Target, a ricin B lectin domain-containing protein from Actinomycetes: MDAPGPLRRHRRTRPPPRRRPGLQHHLGVRRRVDGPAAYRLIAQHSGKAADISEMSTAAGARLIQWTAGSGLNQRFEFLDSGDGHVRVKARHSGLVLQAAGDQGGADITQQPDTGAANQQWRIVDQGDGTVSLINRASGLAMDVWEYSTTDGARVSQWTYTGEANQRFTRQRV

Starting minibinder: MKFTEEEVEILEALLEELDEIKDELEELYERSSGEVAERILVIKYAVGRARNRVDKALKEDAAQ

The two are predicted to dock like this:
Amino acid sequence: MDAPGPLRRHRRTRPPPRRRPGLQHHLGVRRRVDGPAAYRLIAQHSGKAADISEMSTAAGARLIQWTAGSGLNQRFEFLDSGDGHVRVKARHSGLVLQAAGDQGGADITQQPDTGAANQQWRIVDQGDGTVSLINRASGLAMDVWEYSTTDGARVSQWTYTGEANQRFTRQRV
Amino acid sequence: MKFTEEEVEILEALLEELDEIKDELEELYERSSGEVAERILVIKYAVGRARNRVDKALKEDAAQ
């Protein structure tokens, strides 16, 4: 049950907070959307989150890095595709991350889930709490372009190096 | 470890030089195609990466 939470979560609708099972006291609990767990992807070199630009729900919107925040456009669900691959779904739009081409430097965008190989990623565990994501179609790694540490920098694909701009902590949200 | 004032000045100048080189590589990349463009992109990426690592180091030093 219900202990109230923090302050000013202003929305048009105000559903009551949901309690955790076995927690009868209280609460202030933010209810997650029903479905799989969601994560921020925090780039190791910058400490910034993978982010769908402008909170856009449009197909083709770019993946960027941005200061981590509470927006659903920084929350991703990892959906099993079999054969060691996953699809990565942005929670706000329901669209999945896709490499927009087979070449290094191609944008990563959100797109309707078709199950295509360019929407599937192999998770490479780095052994340090981070992962790299290798695109099934191109064989290239998700890469914060040119090691940039700025808000708005592109997240693209590039030759796998295993360096910090290709390593992400999956931070449960 | 903290950079000296002279080291900071040199690194700031190198940042400007790397930005200029990157701009030239971008112009060359835009005029190229095919395998040549792919090779130029690799060089441009490496220069951009170096530039951004210098910038990061300077920002971290200033925050100490």
């Amino acid at each position: 049950m219900d202990a109230p939470g923090p302050l000013r979560r202003h929305r048009r609708t105000r559903p009551p907070p949901r309690r955790r099972p076995g927690l009868q006291h209280h609460l202030g609990v933010r209810r997650r959307v029903d479905g799989p767990a969601a994560y921020r992807l925090i780039a190791q070199h910058s400490g910034k989150a993978a982010d769908i630009s402008e909170m856009s729900t449009a197909a083709g919107a770019r993946l960027i890095q941005w200061t981590a925040g509470s927006g659903l456009n920084q929350r991703f669900e990892f959906l099993d595709s079999g054969d060691g691959h996953v699809r990565v779904k942005a929670r706000h739009s329901g669209l999945v991350l896709q490499a927009a081409g087979d070449q290094g430097g191609a944008d990563i965008t959100q797109q309707p889930d078709t199950g295509a190989a360019n929407q599937q990623w192999r998770i490479v565990d780095q052994g340090d709490g981070t992962v790299s994501l290798i695109n099934r179609a191109s064989g290239l790694a998700m890469d914060v372009w040119e090691y940039s540490t700025t808000d708005g920098a592109r997240v693209s694909q590039w030759t796998y190096t295993g360096e910090a701009n290709q390593r992400f902590t999956r931070q449960r949200v | 470890m903290k950079f000296t004032e002279e080291e900071v000045e040199i690194l700031e100048a190198l940042l400007e030089e790397l930005d200029e080189i990157k701009d030239e590589l971008e112009e060359l990349y835009e005029r190229s195609s095919g395998e040549v463009a792919e090779r130029i992109l690799v060089i441009k990426y490496a220069v951009g990466r170096a530039r951004n690592r210098v910038d990061k180091a300077l920002k971290e030093d200033a925050a100490q």

Every structure and effect on binding below is a computed estimate, plausible but not measured.

## Mutant 1

Tyr45, on the binder's second helix, hydrogen-bonds to the target's Asp143 and Asn165 and packs against Asp143, Trp145, Glu146 and Trp158. What does Tyr45→Asp do?

Prediction: Predicted affinity is far lower, and no reliable complex emerges. Aspartate probably fails to fill the ring's space, while bringing negative charge toward two acidic target residues.

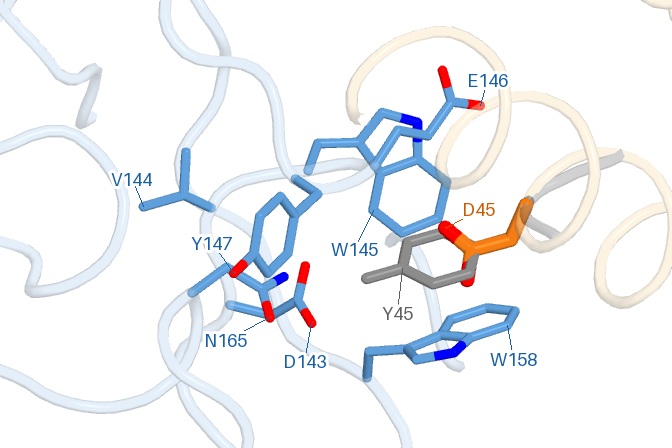
Tyr45→Asp overlaid on the earlier pose, with the old side chain gray, the new one orange, and target residues including Asp143, Trp145 and Trp158 blue. Here and below, any dashes link polar atoms that lie close in one sampled model; the discussion ignores those that don't recur across predictions.

## Mutant 2

The binder's Lys22, on the first helix, forms a salt bridge with target Glu146, and its Lys56 rests against target Thr149. How do Lys22→Met, Tyr45→Arg and Lys56→Glu fare together?

Prediction: The calculation strongly disfavors them and cannot place the binder with confidence. Arginine might seem suited to acidic neighbors, but it lacks tyrosine's broad ring. The other substitutions may also contribute.

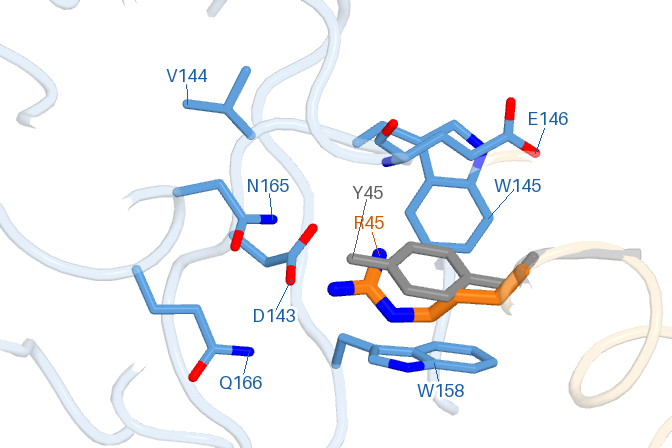
Tyr45→Arg overlaid on the earlier pose, near target Asp143, Glu146 and Trp158.

## Mutant 3

The binder's Leu41 packs against target Trp145 and Trp158, while its Arg49 lies against Tyr147 and pairs with Glu163. What follows from Leu41→Ala, Tyr45→Leu and Arg49→Glu?

Prediction: Predicted affinity falls steeply, with no dependable pose. Leucine cannot make tyrosine's hydrogen bonds, alanine offers the tryptophans less surface, and glutamate may repel Glu163. Any of these could matter.

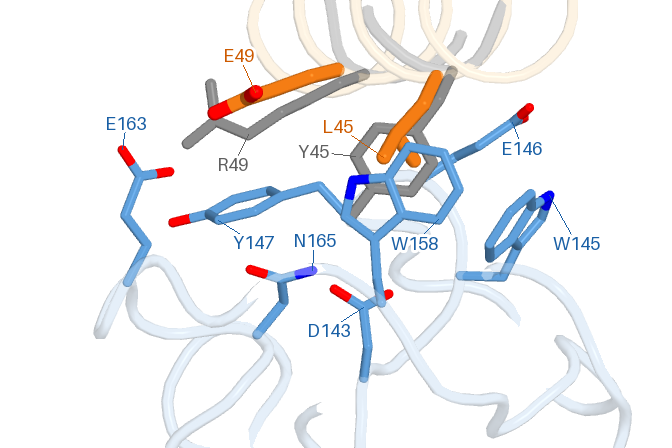
Tyr45→Leu and Arg49→Glu overlaid on the earlier pose, near target Tyr147, Trp158 and Glu163.

## Mutant 4

The binder's Val42 touches target Trp158, as Tyr45 does, and Arg49 pairs with target Glu163. What is the effect of Val42→Ala, Tyr45→Ser and Arg49→Lys?

Prediction: This mutant is heavily disfavored, and its computed placement is uncertain. The likeliest cause is serine, which keeps a hydroxyl but holds it too near the backbone to reach as tyrosine does.

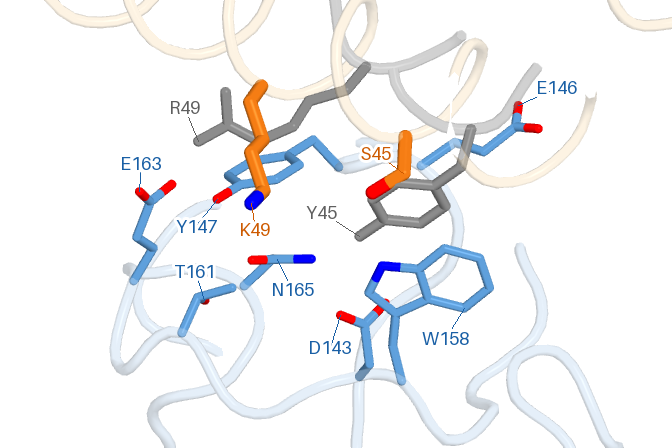
Tyr45→Ser and Arg49→Lys, with target Asp143, Tyr147, Trp158 and Glu163.

## Mutant 5

The starting design is still the incumbent, or best so far, and its Lys22 pairs with target Glu146. What happens with Lys22→Tyr alone?

Prediction: Predicted affinity is higher, and this mutant becomes the incumbent. Tyr22 both hydrogen-bonds to Glu146 and packs against it. The pose shifts, and the binder's Lys44 picks up a salt bridge to Glu146. The gain plausibly comes from adding a ring contact while another lysine takes over the charge pairing.

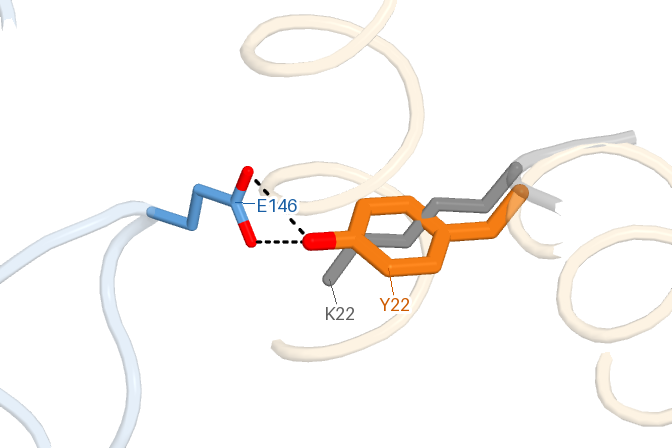
Lys22→Tyr beside target Glu146.

## Mutant 6

The binder's Leu41 and Tyr45 both contact target Trp145 and Trp158, and its Arg53 lies against target Tyr147. How does the incumbent respond to Leu41→Asp, Tyr45→His and Arg53→Ala?

Prediction: The calculation disfavors the set by a wide margin and settles on no convincing pose. Histidine is aromatic but shorter than tyrosine, and aspartate is costly to bury against tryptophans. Their effects cannot be separated from that of trimming Arg53.

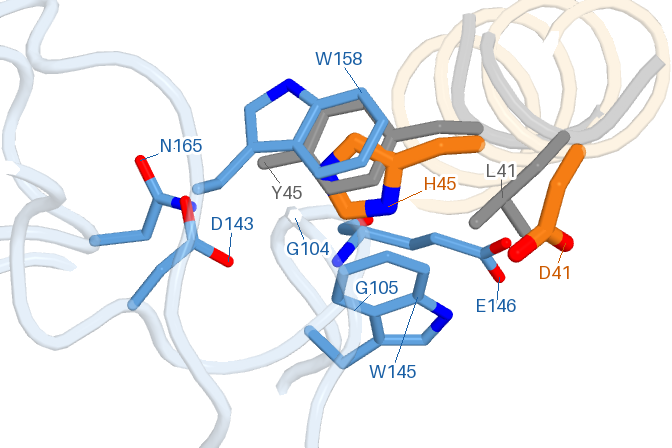
Tyr45→His and Leu41→Asp overlaid on the earlier pose, near target Asp143, Trp145 and Trp158.

## Mutant 7

The binder's Asn52 hydrogen-bonds to the backbone of target Glu146 and touches Ser148. Tyr45 reaches target Asp143 and Asn165, and Arg53 meets Tyr147. What do Tyr45→Arg, Asn52→Phe and Arg53→Ala produce?

Prediction: Predicted affinity is much lower, and the binding arrangement is unresolved. Besides the loss of Tyr45, a likely liability is phenylalanine, whose side chain cannot hydrogen-bond to the target's backbone.

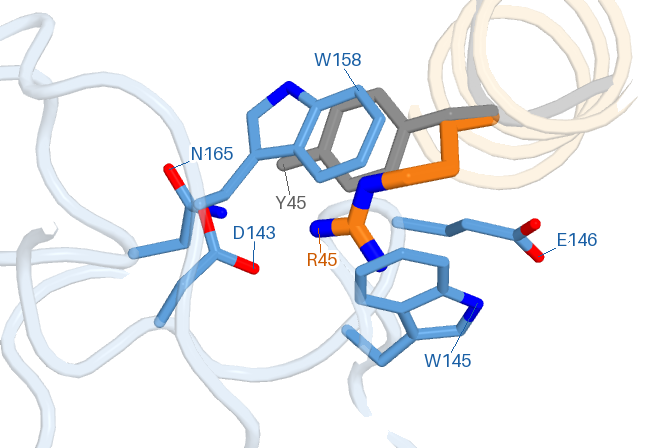
Tyr45→Arg overlaid on the earlier pose, near target Asp143, Trp145 and Asn165.

## Mutant 8

In the incumbent, Tyr22 hydrogen-bonds to target Glu146 and Lys56 touches Thr149. Arg49 packs against Glu146 and Tyr147, pairs with Glu163 and hydrogen-bonds to Asn165. Where do Tyr22→Phe, Arg49→Asn and Lys56→Leu lead?

Prediction: Predicted affinity is lower. All the new side chains still pack against the target, but Phe22 and Asn49 lose their predecessors' polar links. The binder's Arg53 takes over Glu163, and its Asn52 gains contact with Tyr147. The missing hydroxyl at position 22 is one plausible cause, though it is not isolated.

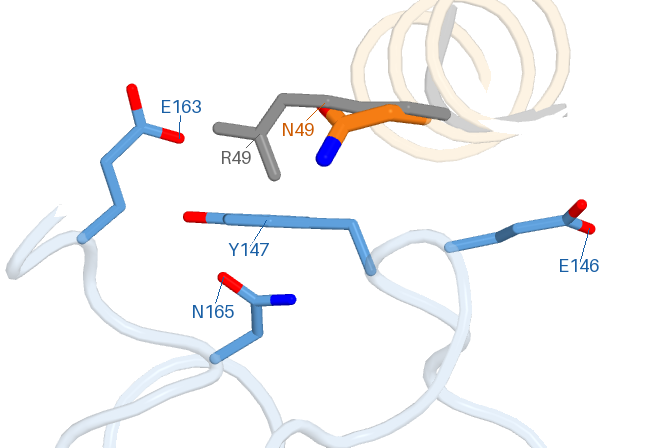
Arg49→Asn, with target Glu146, Tyr147, Glu163 and Asn165.

## Mutant 9

The binder's Gly48 only grazes target Glu146, the partner of Tyr22, while Leu41 meets the two target tryptophans. What comes of Tyr22→His, Leu41→Val and Gly48→Val?

Prediction: The mutant is strongly disfavored by the calculation, with no trustworthy pose even though Tyr45 remains. Valine may be too short at position 41 and too bulky at 48, where glycine could let the helix approach the target closely.

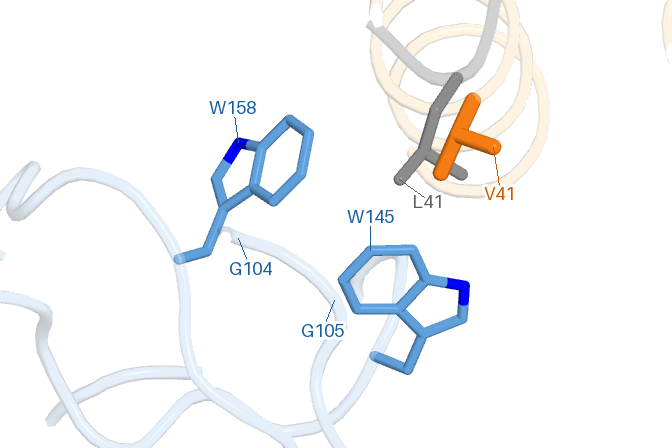
Leu41→Val overlaid on the earlier pose, near target Trp145 and Trp158.

## Mutant 10

The binder's Leu41 covers target Trp145 and Trp158, Gly48 skims Glu146, and Asn52 bonds to the Glu146 backbone. How do Leu41→Glu, Gly48→Asn and Asn52→Lys compare?

Prediction: A large drop in predicted affinity follows, and the model finds no clear way to dock the binder. Charge against the tryptophans, crowding at position 48 and loss of the Asn52 amide are all possible causes.

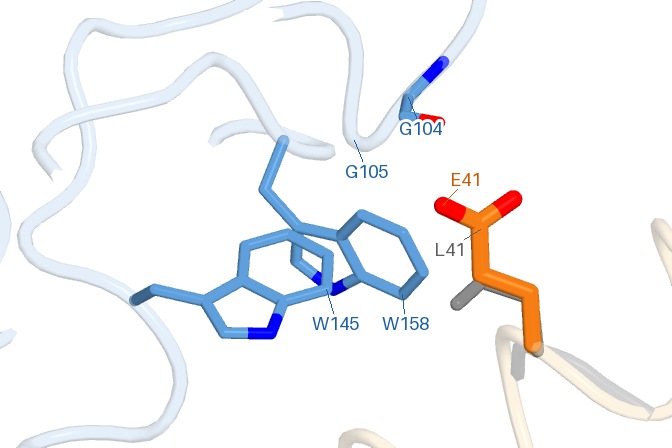
Leu41→Glu overlaid on the earlier pose, near target Gly104, Trp145 and Trp158.

## Mutant 11

The binder's Arg49 combines packing against target Glu146 and Tyr147 with polar links to Glu163 and Asn165. What does Arg49→Met do on its own?

Prediction: Predicted affinity is essentially unchanged, and the incumbent stays. Met49 keeps the packing and loses the polar links, while the binder's Arg53 forms a salt bridge with Glu163. Position 49 apparently needs no charge when a neighbor one helical turn away can supply it.

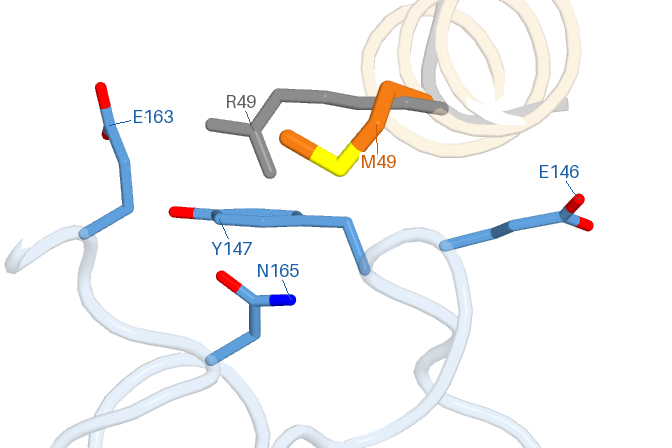
Arg49→Met, with target Glu146, Tyr147, Glu163 and Asn165.

## Mutant 12

The binder's Tyr22, Lys44 and Tyr45 all contact target Glu146, through a hydrogen bond, a salt bridge and packing respectively. What results from Tyr22→Asn, Lys44→Ser and Tyr45→Arg?

Prediction: The calculation weighs heavily against this mutant and gives no credible complex. Every replacement of Tyr45 so far has fared this way, so the weakened surroundings of Glu146 may be only part of the reason.

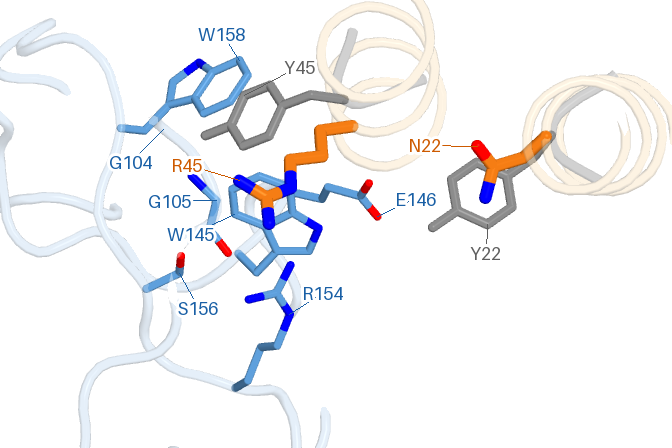
Tyr45→Arg and Tyr22→Asn overlaid on the earlier pose, near target Trp145, Glu146 and Trp158.

## Mutant 13

The binder's Tyr22 bonds to target Glu146, Val42 touches Trp158, and Arg49 links to Glu163 and Asn165. How do Tyr22→Asn, Val42→Gln and Arg49→Lys turn out?

Prediction: The mutant is disfavored by the calculation. Asn22 scarcely reaches Glu146, while Gln42 still packs against Trp158. Lys49 loses the bond to Asn165 but keeps the Glu163 salt bridge, which Arg53 joins. Since methionine also lacked that bond at no evident cost, the shortened side chain at position 22 is a more likely culprit.

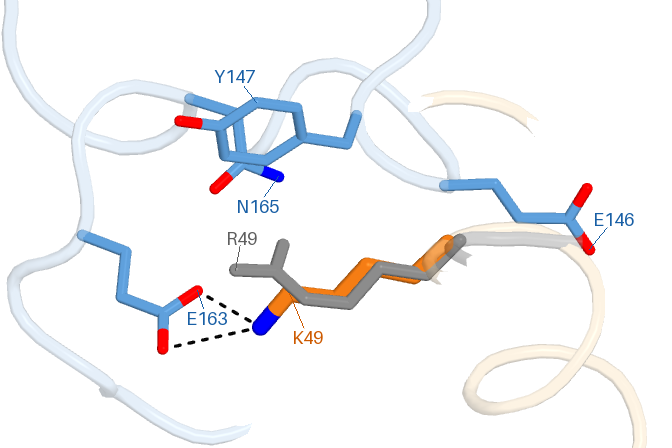
Arg49→Lys, with target Tyr147, Glu163 and Asn165.

## Mutant 14

The binder's Val42 sits against target Trp158. Its Arg49 and Arg53 both lie against Tyr147, with Arg49 pairing with Glu163. What do Val42→Ala, Arg49→Met and Arg53→Lys do together?

Prediction: Predicted affinity is higher, and the mutant replaces the incumbent. In a shifted pose, Ala42 still touches Trp158, and Met49 packs against Glu146, Tyr147 and Asn165. Lys53 keeps the Tyr147 contact and pairs with Glu163, while the binder's Asn52 now meets Tyr147 too. Arg49→Met alone was neutral, so the gain presumably needs one or both other substitutions, perhaps by letting the helix settle differently.

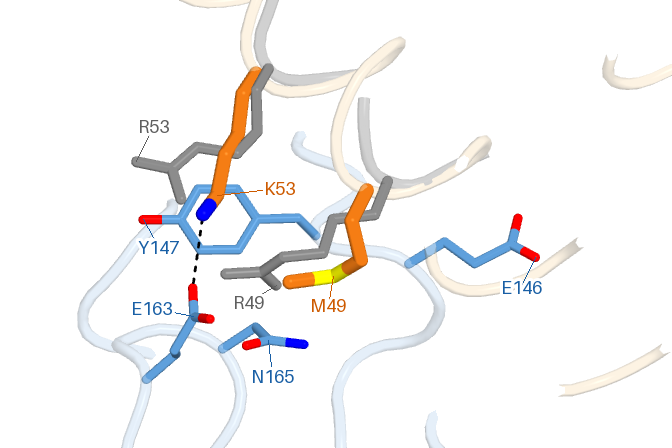
Arg49→Met and Arg53→Lys, with target Tyr147, Glu163 and Asn165.

## Mutant 15

In the new incumbent, Leu41 packs against target Trp158. What is the effect of Leu41→Asn, which keeps a similar size?

Prediction: Predicted affinity is far lower. Asn41 still touches Trp158, but the binder's Lys44 loses its salt bridge to target Glu146. Contact alone seems insufficient: a polar amide is probably a poor substitute for hydrocarbon against the tryptophan ring.

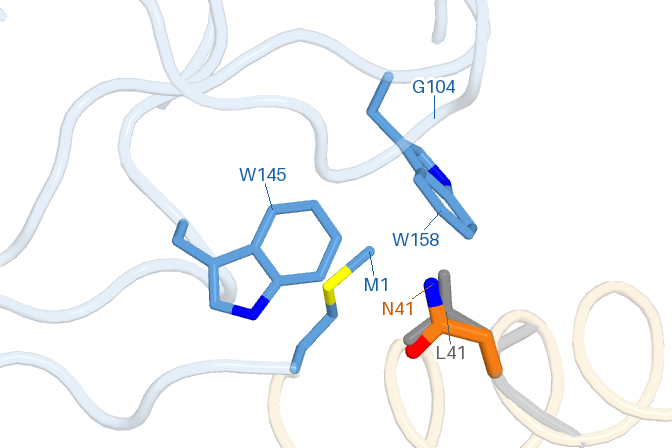
Leu41→Asn, with target Gly104, Trp145 and Trp158.

## Mutant 16

The binder's Tyr45 still bonds to target Asp143 and Asn165 and packs against Trp145 and Trp158. What happens with Tyr45→Ser alone?

Prediction: The calculation sharply disfavors it and can no longer position the binder reliably. With nothing else changed, this shows that a hydroxyl by itself does not suffice. The ring probably both fills the site and carries the hydroxyl to its partners.

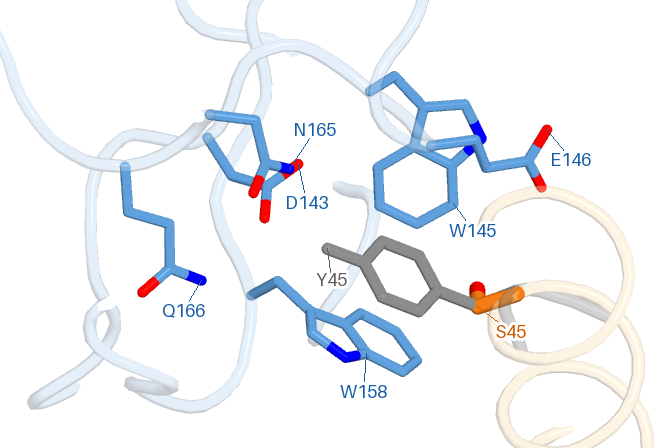
Tyr45→Ser overlaid on the earlier pose, near target Asp143, Trp158 and Asn165.

## Mutant 17

The binder's Lys44 pairs with target Glu146, and Met49 packs against Glu146, Tyr147 and Asn165. Asn52 bonds to the Glu146 backbone and touches Tyr147 and Ser148. How do Lys44→Glu, Met49→Leu and Asn52→Thr fare?

Prediction: Predicted affinity is greatly reduced, with no well-defined complex. Glu44 would turn attraction to Glu146 into repulsion, and threonine may not reach the target's backbone. Leucine's share cannot be judged.

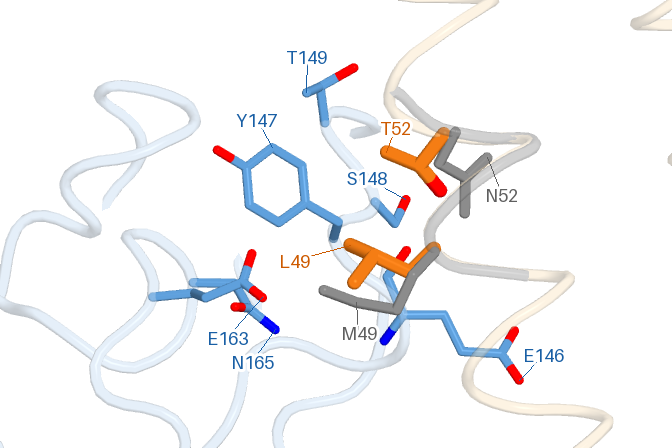
Asn52→Thr and Met49→Leu overlaid on the earlier pose, near target Glu146, Tyr147 and Ser148.

## Mutant 18

The binder's Tyr22 and Lys44 both engage target Glu146, and Leu41 rests on Trp158. What follows from Tyr22→Trp, Leu41→Gly and Lys44→Arg?

Prediction: This combination is strongly disfavored by the calculation. The pose shifts, with Arg44 keeping the salt bridge and Trp22 packing against Glu146 without a hydrogen bond. Gly41 hardly contacts Trp158. Losing leucine is a likely cause, since it removes nonpolar surface and glycine also tends to destabilize helices.

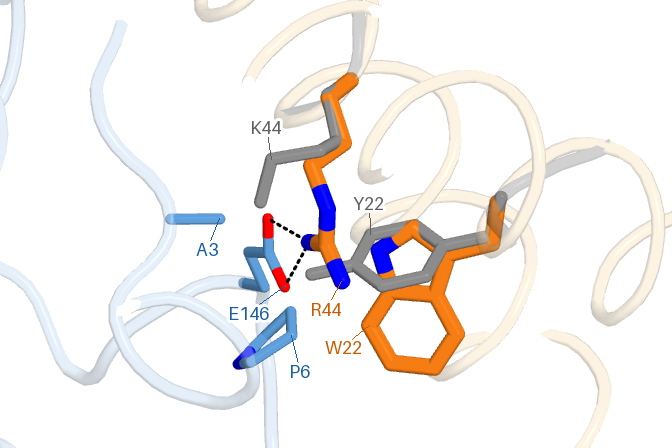
Tyr22→Trp and Lys44→Arg near target Glu146, with the old binder overlaid on the new pose.

## Mutant 19

The binder's Leu15, on the first helix, and Glu38, on the second, make no lasting target contact, whereas Lys44 pairs with target Glu146. What do Leu15→Ile, Glu38→Ala and Lys44→Arg do?

Prediction: Predicted affinity is higher, making this the incumbent. The pose shifts, Ile15 and Ala38 still lack persistent target contacts, and Arg44 only brushes Glu146. The contacts do not explain the gain, and no single substitution can be credited.

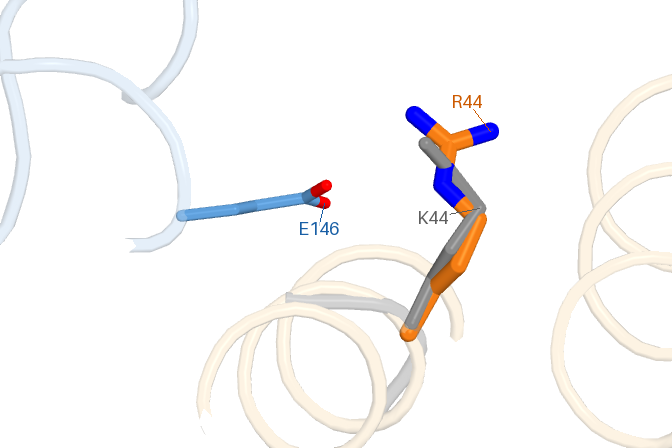
Lys44→Arg beside target Glu146.

## The resulting design

Mutant 19 is the overall best, with a confidently modelled interface and far higher predicted affinity than the start. It carries Leu15→Ile, Lys22→Tyr, Glu38→Ala, Val42→Ala, Lys44→Arg, Arg49→Met and Arg53→Lys.

Final sequence: MKFTEEEVEILEALIEELDEIYDELEELYERSSGEVAARILAIRYAVGMARNKVDKALKEDAAQ

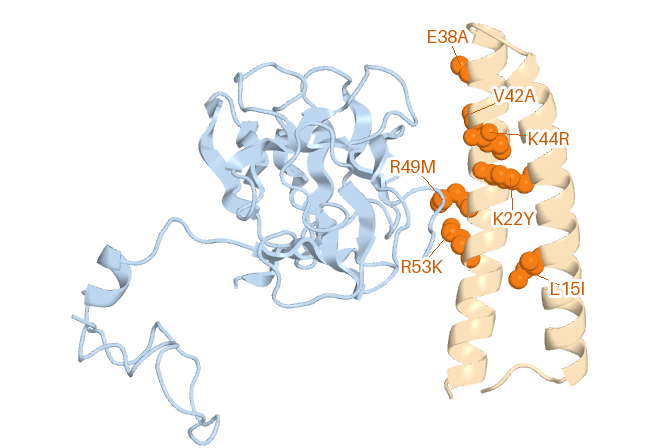
The whole final complex, with the target pale blue, the binder pale orange and side chains that differ from the start as orange spheres.

## What the target wants

The predictions favor a helix anchored by binder Tyr45, which packs against target Trp145 and Trp158 and hydrogen-bonds to Asp143 and Asn165. Beside it they favor nonpolar leucine at binder position 41, against Trp158, while alanine suffices at 42.

Along the target's loop from Glu146 to Thr149, they favor binder Tyr22 to pack against and hydrogen-bond to Glu146, and Asn52 to bond to its backbone. Binder position 49 accepts arginine or methionine against Tyr147, and a positive side chain at 49 or 53 can pair with target Glu163. The binder's Lys56 touches target His45 and Thr149, though its importance is not tested alone.

The calculation most clearly disfavors replacing the binder's Tyr45 or making its position 41 polar. Shrinking Leu41, enlarging Gly48, replacing Asn52 and putting an acid at 44 or 49 also look unfavorable, but that evidence comes only from mutants with several substitutions.